User: What is the target here, and where does my 68-residue minibinder sit on it?

Target: MPAVRLYHPLNTLKPFGDNIWIADGGEIRMAFPLGVKIPFSTRMTVVRLSDGGLWCHSPIAPTPELFAQIDALGEVRHLVSPNKIHYAHISAWQARYPQAVAWASKGVRERAAAQGIAVAFDDDLGDAAPSAWADDLAQMPFSGSRVMTETVFFHRASRTLILTDLIENFETARFPRGC

Starting binder: QDIIDFLKNLFRLPPVVNIDDVADAMQAYIRELERVRDEYGNEELTPIIENLKSFLRQLADNFGLKIR

In silico complex, binder last:
């Protein structure tokens, strides 16, 4: 099986900028048609909003230590699944933070159901940031690939672009290899 | 060639990156694609170039990226 690169140390918050952190996780294997399973590395992005609440993008598989670090930062208010691939761990975070709103991108409910993953999303991501984080984050949908649409986020204060699989879309747009 | 490798490294999974660094890298990549197309007449590059320019315009329109 092909190995996926993991970014040690895992399962711990790493400062990225003011009020923004990442946490790197283990791999997840996503099932595709014809019995194909493809491994992905996982990475969570955490933003502390100006109201003090936490915005958690693509939550990784949680550990008690990671939860303790999150609790020390603030109250988890938003759990965000930005595309069809990165929803696998949302339900574990919902169980720990039942008052957090779980936000789904287009197509993610259908993908989760097809994978047999039970996730109860509370709301859906739109084209623009909702009032809940519009002062701190901007967003836009992007469908540069015929296969995937994702929501791209921008953290205004740090000028940080929060992406998932966007570079794969650019690779399909480049000139052919081997020319 | 080095710009392709730079973008792959910049967008490693999942990428969290300063938007000005992305814009600079993409503008440099677009300029290189235009140079190759113009020098060798490779018109297959035109839709690729336009897609990348469209993404930069969307970054500017939606996230306030300044494009020269």
């Amino acid at each position: 099986m092909p190995a996926v690169r993991l970014y040690h140390p895992l399962n711990t918050l790493k400062p990225f900028g003011d009020n923004i952190w990442i946490a790197d996780g283990g791999e997840i294997r996503m099932a595709f048609p014809l019995g194909v399973k493809i491994p992905f590395s996982t990475r969570m992005t955490v933003v502390r909003l100006s109201d003090g609440g936490l915005w958690c993008h693509s939550p990784i598989a949680p550990t008690p230590e990671l939860f303790a670090q999150i609790d020390a930062l603030g109250e988890v208010r938003h759990l965000v699944s930005p595309n069809k691939i990165h929803y696998a761990h949302i339900s574990a975070w919902q169980a720990r933070y039942p008052q957090a709103v779980a936000w789904a991108s287009k197509g993610v409910r259908e993908r989760a159901a097809a994978q047999g993953i039970a996730v109860a999303f509370d709301d859906d991501l739109g084209d623009a940031a909702p009032s809940a984080w519009a002062d701190d984050l901007a967003q836009m949908p992007f469908s540069g690939s015929r296969v995937m649409t994702e929501t791209v986020f921008f953290h205004r204060a740090s000028r940080t672009l929060i992406l998932t699989d966007l570079i794969e879309n650019f690779e399909t747009a480049r000139f052919p290899r081997g020319c | 060639q080095d710009i392709i490798d730079f973008l792959k490294n910049l967008f490693r999974l999942p990428p969290v990156v300063n938007i000005d660094d992305v814009a600079d890298a993409m503008q440099a990549y677009i300029r290189e694609l235009e140079r190759v197309r113009d020098e060798y007449g490779n018109e297959e590059l035109t839709p690729i170039i336009e897609n990348l320019k469209s993404f930069l315009r969307q970054l500017a329109d939606n996230f306030g990226l300044k494009i020269r």

Advisor: The target is a bacterial DUF4336 domain-containing protein, or possibly one domain of it. Every structure and binding outcome here is computed, not measured.

The site is largely hydrophobic, spanning strands and neighboring loops. A short binder strand pairs with the target backbone at L161 and L163. Binder helix 2 begins beside target F154 and R159, while helix 3 lies across target M140 and F142 and reaches the loop carrying F170 and F175.

User: Taking this binder as the parent sequence, does I19L+L52A+F55L strengthen or weaken the complex?

Advisor: It weakens it in the prediction, so the parent sequence stays. Binder I19 rests against target F154, R159 and L161. In helix 3, L52 meets target F170, and F55 covers target M140, F142 and L166. The variant has no reliable placement. Reshaping one hydrophobic side chain and shrinking two may loosen the fit, but this trial cannot separate their effects.

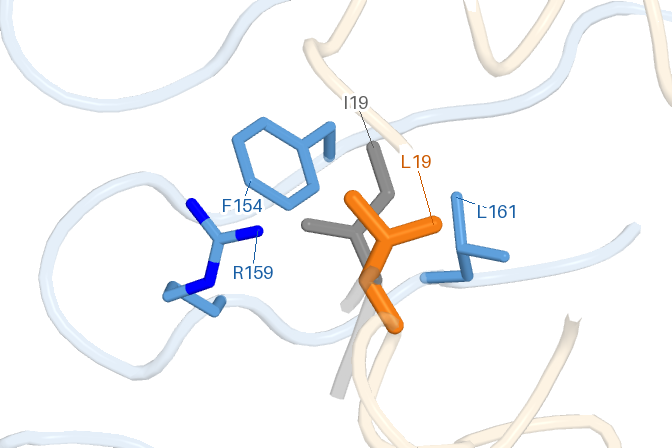
I19L beside target F154, R159 and L161, with the old side chain gray, the new one orange and target residues blue. Only one of the repeated predictions is pictured each time, with dashes for its possible hydrogen bonds; a bond that most other predictions lack is treated as absent in the text.

User: Should N62V go into the affinity-maturation round?

Advisor: No; it is predicted to undermine binding. Binder N62, in helix 3, lies against target M140, and with valine the binding mode becomes uncertain. Valine's beta-branched shape suits helices poorly, which might outweigh any benefit of a greasier neighbor for methionine.

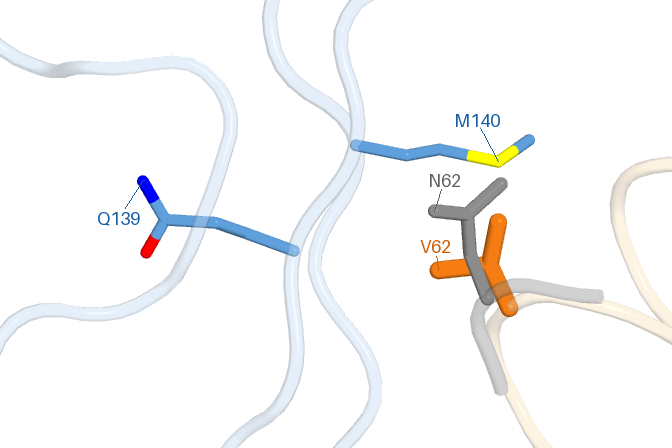
N62V near target Q139 and M140.

User: What would you expect from P15S?

Advisor: Expect stronger binding, probably, so the swap joins the parent sequence. Serine keeps the binder strand's backbone hydrogen bond to target L163 but gives up proline's packing there. The binder shifts, and its P14 leaves target R43. These contacts don't explain the gain, though a less constrained backbone might pair more comfortably.

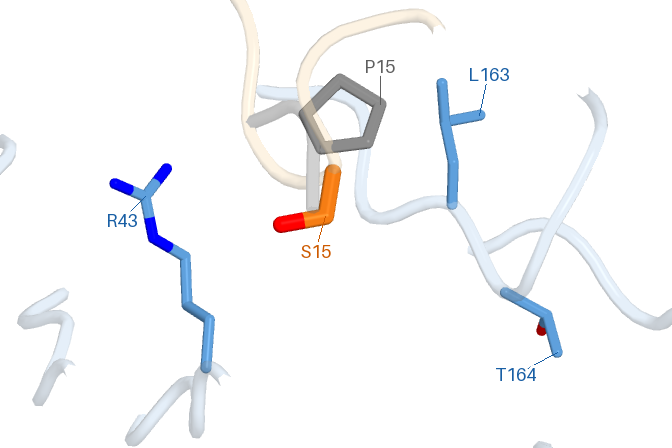
P15S near target R43, L163 and T164.

User: How does D2E+D5E+L59A change affinity?

Advisor: It lowers predicted affinity and is dropped. Positions 2 and 5 in binder helix 1 make no lasting target contact either way. In helix 3, L59 sits against target M140 and L161, whereas alanine only grazes M140. The lost bulk is the likeliest cause, even though the binder shifts and its F55 picks up target V152, L161 and L163.

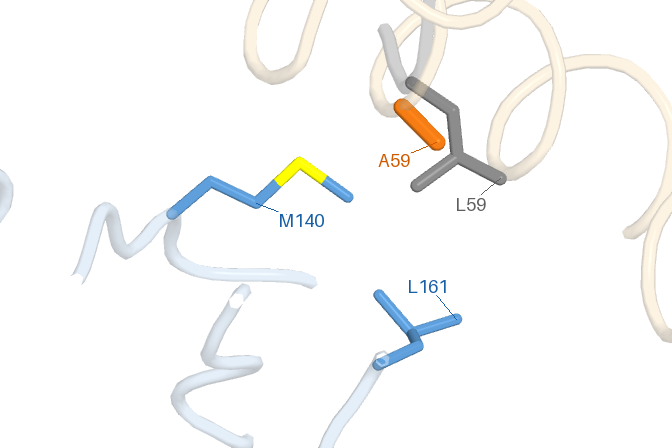
L59A beside target M140 and L161.

User: Can you tell me whether Y29M+L52I+F55M+N62V makes a weaker or stronger binder?

Advisor: A far weaker one, by prediction, with no dependable pose. In the current parent sequence, Y29 and L52 have no stable partner, F55 covers target M140 and F142, and N62 also meets M140. N62V was unfavorable alone, and losing the aromatic ring at 55 may add to that.

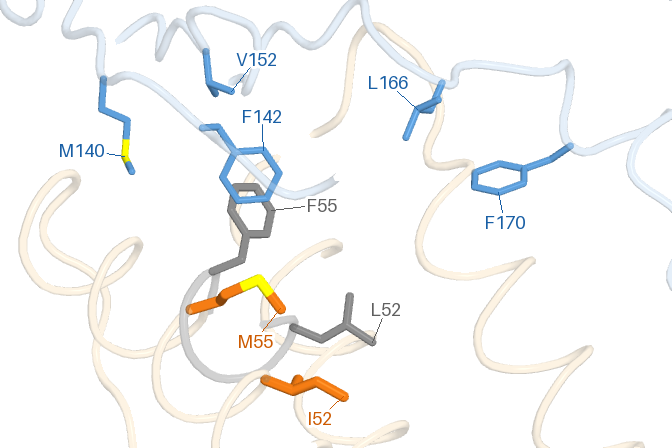
F55M+L52I near target M140, F142 and F170.

User: Does D2S+N9L+F11N+V16A strengthen or weaken the complex?

Advisor: It does neither as modelled, so the parent sequence stands. Binder positions 2 and 9 remain unengaged, and position 11 still just brushes target I167. On the strand, V16A keeps target F16 but loses I22. As the pose moves, binder L10, Y29 and F55 gain target L166, F175 and F170 respectively, perhaps compensating.

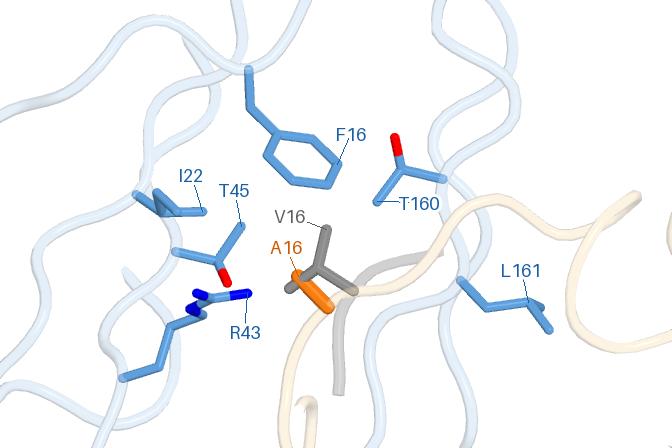
V16A near target F16 and I22.

User: Should K8F+I48V+F55W go into affinity maturation?

Advisor: No; computed binding gets worse. K8F loses helix 1's contact with target E171, and binder position 48 has no consistent partner before or after. Tryptophan at 55 keeps target F142 but loses M140, suggesting the larger ring fits less well. The binder shifts and its V16 gains target T160 and I162, apparently too little to make up the difference.

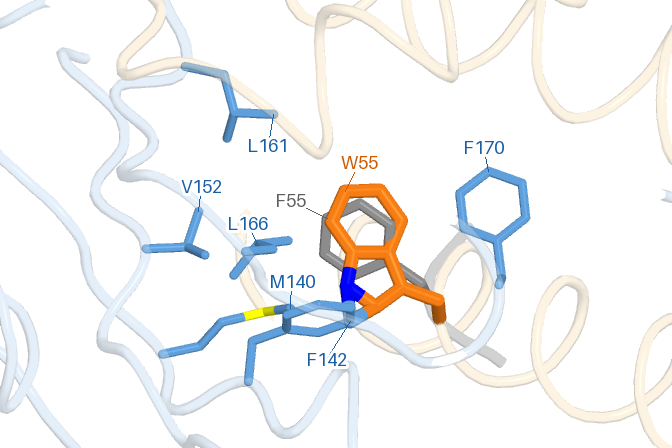
F55W beside target M140 and F142.

User: What would you expect if L52G were applied?

Advisor: Expect roughly unchanged binding, so leucine stays. Neither residue holds a target contact from this helix 3 position, which may be why removing the side chain is tolerated. The pose adjusts, bringing binder L13 against target Y7 and S41.

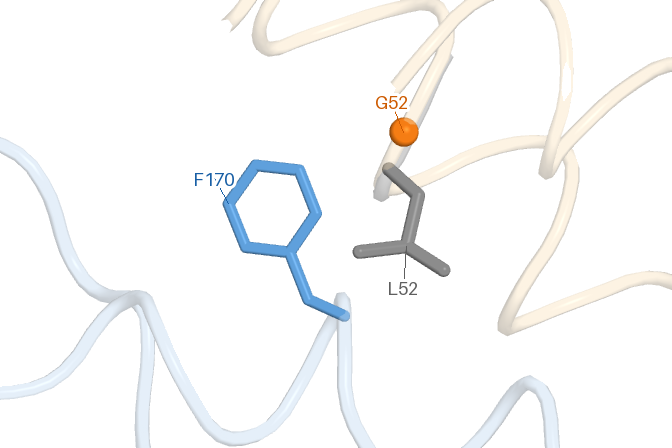
L52G near target F170.

User: How does D2A+I4D+K8M+D20W change affinity?

Advisor: Predicted affinity falls sharply, and the binder can no longer be placed with confidence. Binder D2 and I4 have no steady contacts to lose, but K8 touches target E171, and D20 in helix 2 forms a salt bridge with target R159. Tryptophan cannot replace that charge pair, a plausible cause that this trial does not isolate.

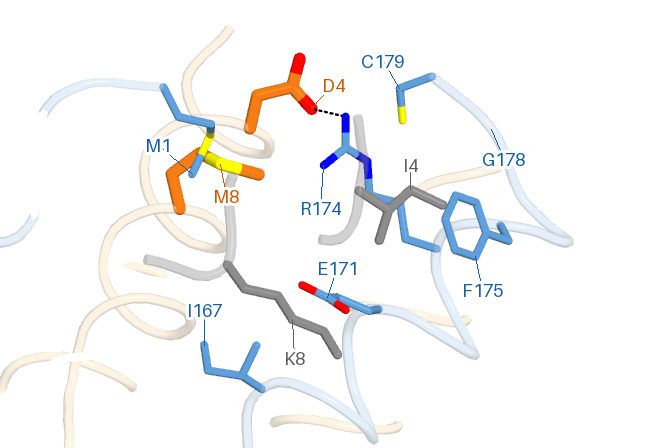
K8M+I4D near target E171, R174 and F175.

User: Would F6W+L45Q+F55E+F63M make this a weaker or stronger binder?

Advisor: Much weaker in the prediction, with no clear binding mode. Binder F6 and L45 lack regular partners, but F55 covers target M140 and F142, and F63 nestles among target A138, Q139, M140, V152, F153, F154 and L161. Helix 3 loses both rings and gains a charge facing a nonpolar surface, which probably spoils its fit.

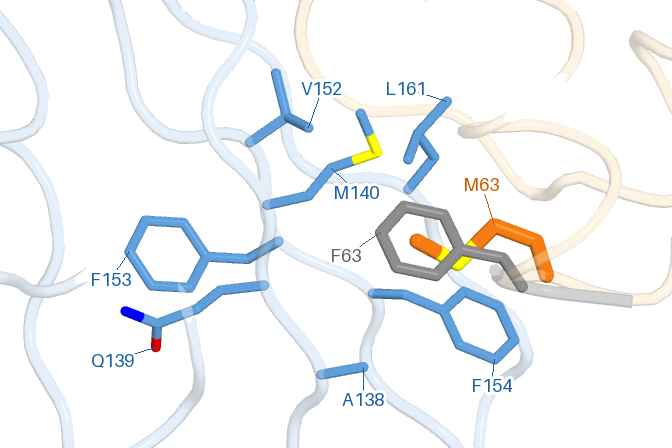
F63M among target A138, M140, V152, F154 and L161.

User: Does I19E strengthen or weaken the complex?

Advisor: It greatly weakens the modelled complex, leaving the pose unresolved. At the start of binder helix 2, I19 packs against target F154, R159 and L161 and makes a backbone hydrogen bond with R159. Glutamate might seem a good partner for that arginine, but burying its charge beside phenylalanine and leucine likely costs more than it returns.

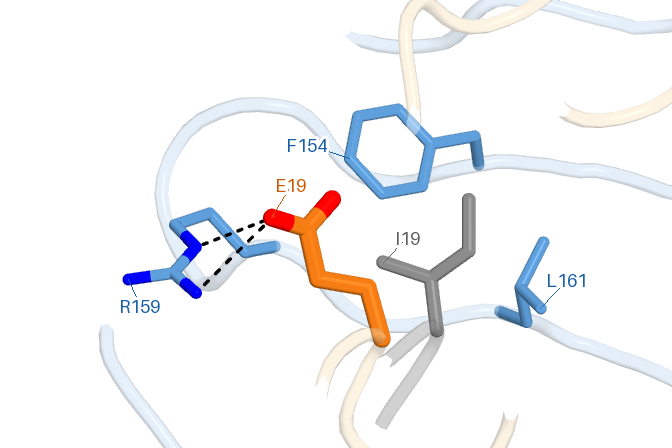
I19E beside target F154, R159 and L161.

User: Should L13F+S15A+Q58E go into the maturation round?

Advisor: It is optional; predicted binding is about the same, and the parent sequence is kept. In the binder's loop, L13F trades target L163 for F40, H86 and T164. S15A keeps the backbone bond to target L163 and adds packing, while Q58E stays on target M140. With a shift, binder F11 and P14 settle onto target I167 and R43. Extra contacts need not mean a better design.

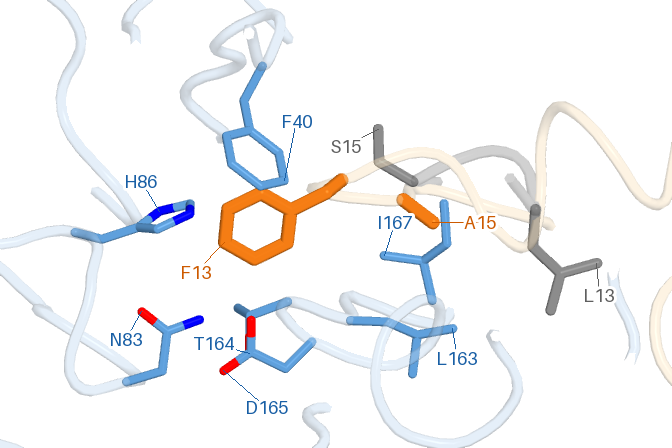
L13F+S15A near target F40, H86, L163 and T164, with the old binder laid onto the new pose.

User: What should I expect from Y29K?

Advisor: Expect about the same binding, so the swap is not kept. Neither side chain engages the target steadily from this helix 2 position, which may be why the charge is tolerated. The binder repositions, and its V17 gains packing against target L161.

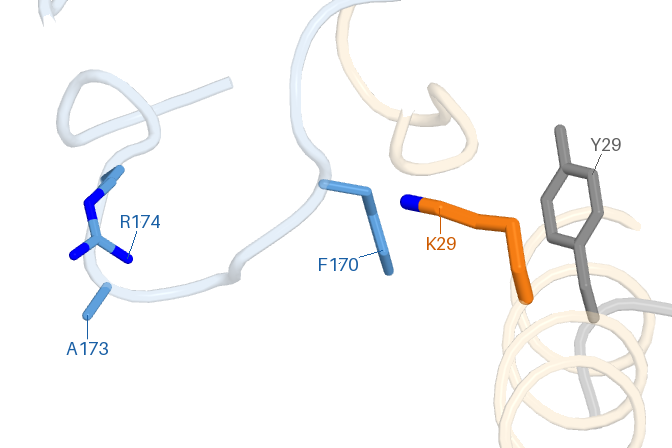
Y29K near target F170, A173 and R174.

User: How does N9L change affinity?

Advisor: It leaves predicted affinity about level, and asparagine stays. This helix 1 position has no persistent target contact in either form, so leucine seems to have nothing to bury against. The pose does move, seating binder F11 on target I167.

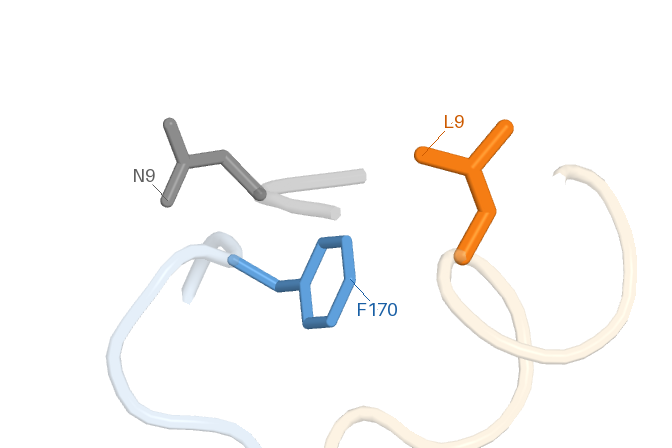
N9L with target F170, the old binder laid onto the new pose.

User: Can you tell me whether F55R makes a weaker or stronger binder?

Advisor: It is predicted to be far weaker, with no trustworthy pose. This trial isolates binder F55, whose ring lies on target M140 and F142. Those nonpolar side chains offer arginine no countercharge, so the patch appears to need a hydrophobic partner.

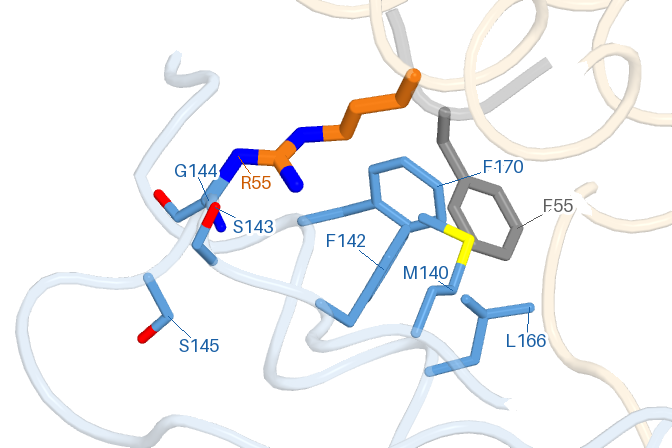
F55R beside target M140 and F142.

User: Does I4L+F6S+V16S+N51S strengthen or weaken the complex?

Advisor: It weakens the predicted complex and is set aside. I4L gains target F175, while binder position 6 stays unengaged. V16S keeps target F16 but exchanges I22 for a hydrogen bond to T45. N51S loses a hydrogen bond to the target's G144 backbone and only skims F170. Binder F11 and P14 shift onto target I167 and R43. Putting polar serine beside hydrophobic target residues may hurt at 16, but any of the swaps could contribute.

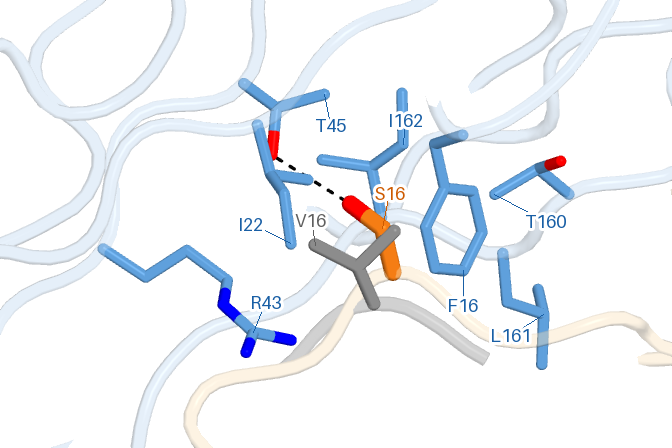
V16S near target F16, I22 and T45.

User: Should F11M+V16A+N51I+S54R go into affinity maturation?

Advisor: Yes; it is predicted to boost binding, and all four swaps enter the parent sequence. Where binder F11 only brushed target I167, methionine packs against L166, I167 and F170 and makes a backbone hydrogen bond with I167. V16A again keeps target F16 and loses I22. In helix 3, N51I trades its bond to target G144 for packing on F170, and previously unengaged position 54 now hydrogen-bonds to the target's S143 backbone.

The pose shifts, and binder L13, I48 and F55 gain target Y7, F175 and F170 respectively. Gathering hydrophobic side chains around target F170 may drive the gain, though no single swap can be credited.

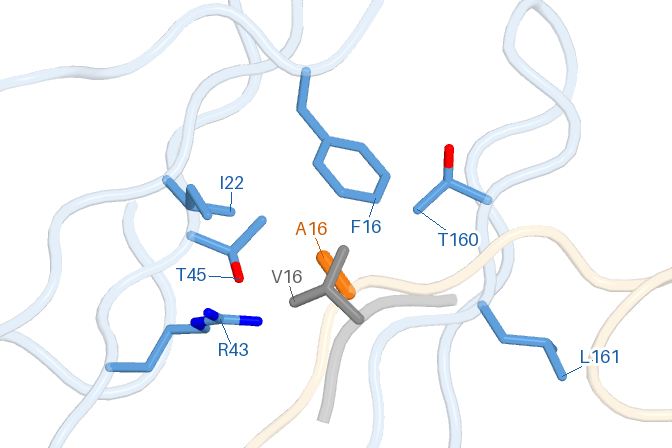
V16A beside target F16 and I22.

User: What would you expect from D5E+N18H+L52F?

Advisor: Expect stronger binding, probably, so these swaps are carried forward too. Binder position 5 still has no steady partner. On the strand, N18H replaces glancing contacts with target S158 and R159 with packing on F16. Binder L52 now touches target F170, and phenylalanine there reaches A173 as well. Target F175 leaves binder I48 for I4, L7 and K8. The two new rings may fill the interface better, but their effects are not separated.

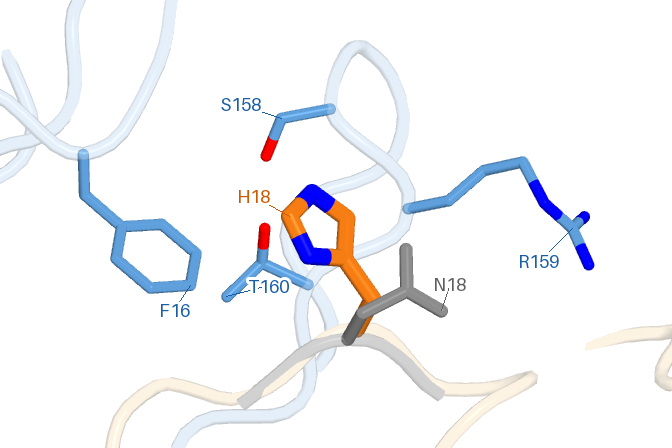
N18H near target F16, S158 and R159.

User: Which design is best overall, and what does this target want from a binder?

Advisor: The best carries D5E+F11M+P15S+V16A+N18H+N51I+L52F+S54R. It is predicted to bind far better than the start, with a confidently modelled interface.

Final binder: QDIIEFLKNLMRLPSAVHIDDVADAMQAYIRELERVRDEYGNEELTPIIEIFKRFLRQLADNFGLKIR

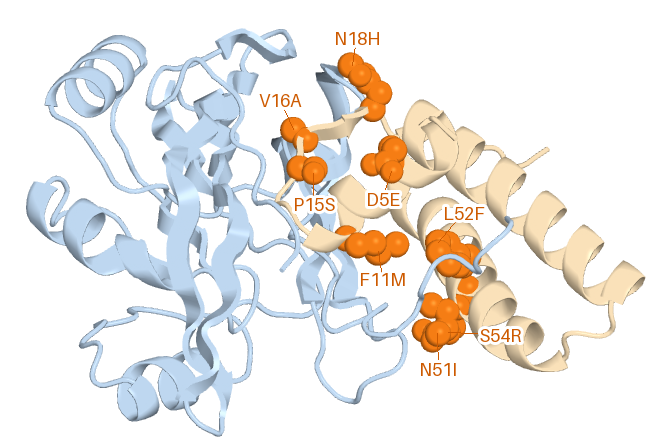
The whole final complex, with the target pale blue, the binder pale orange and side chains that differ from the start as orange spheres.

The predictions favor backbone pairing from binder positions 15, 17 and 19 to target L163, L161 and R159, with serine preferred over proline at 15. They favor hydrophobic I19 against target F154 and L161, with acidic D20 beside target R159. Along helix 3, they favor phenylalanine at 55 and 63 and leucine at 59, covering the target surface around M140, F142 and L161.

Around target F170, the favored design uses hydrophobic M11, I51 and F52, while binder R54 reaches the target's S143 and G144 backbone and binder H18 meets target F16. These arrived in groups, so their individual value is less certain.

The predictions argue most clearly against glutamate at binder position 19, arginine at 55 and valine at 62. Combined trials also caution against other replacements of F55, shrinking L59, replacing D20 or F63, and serine at 16.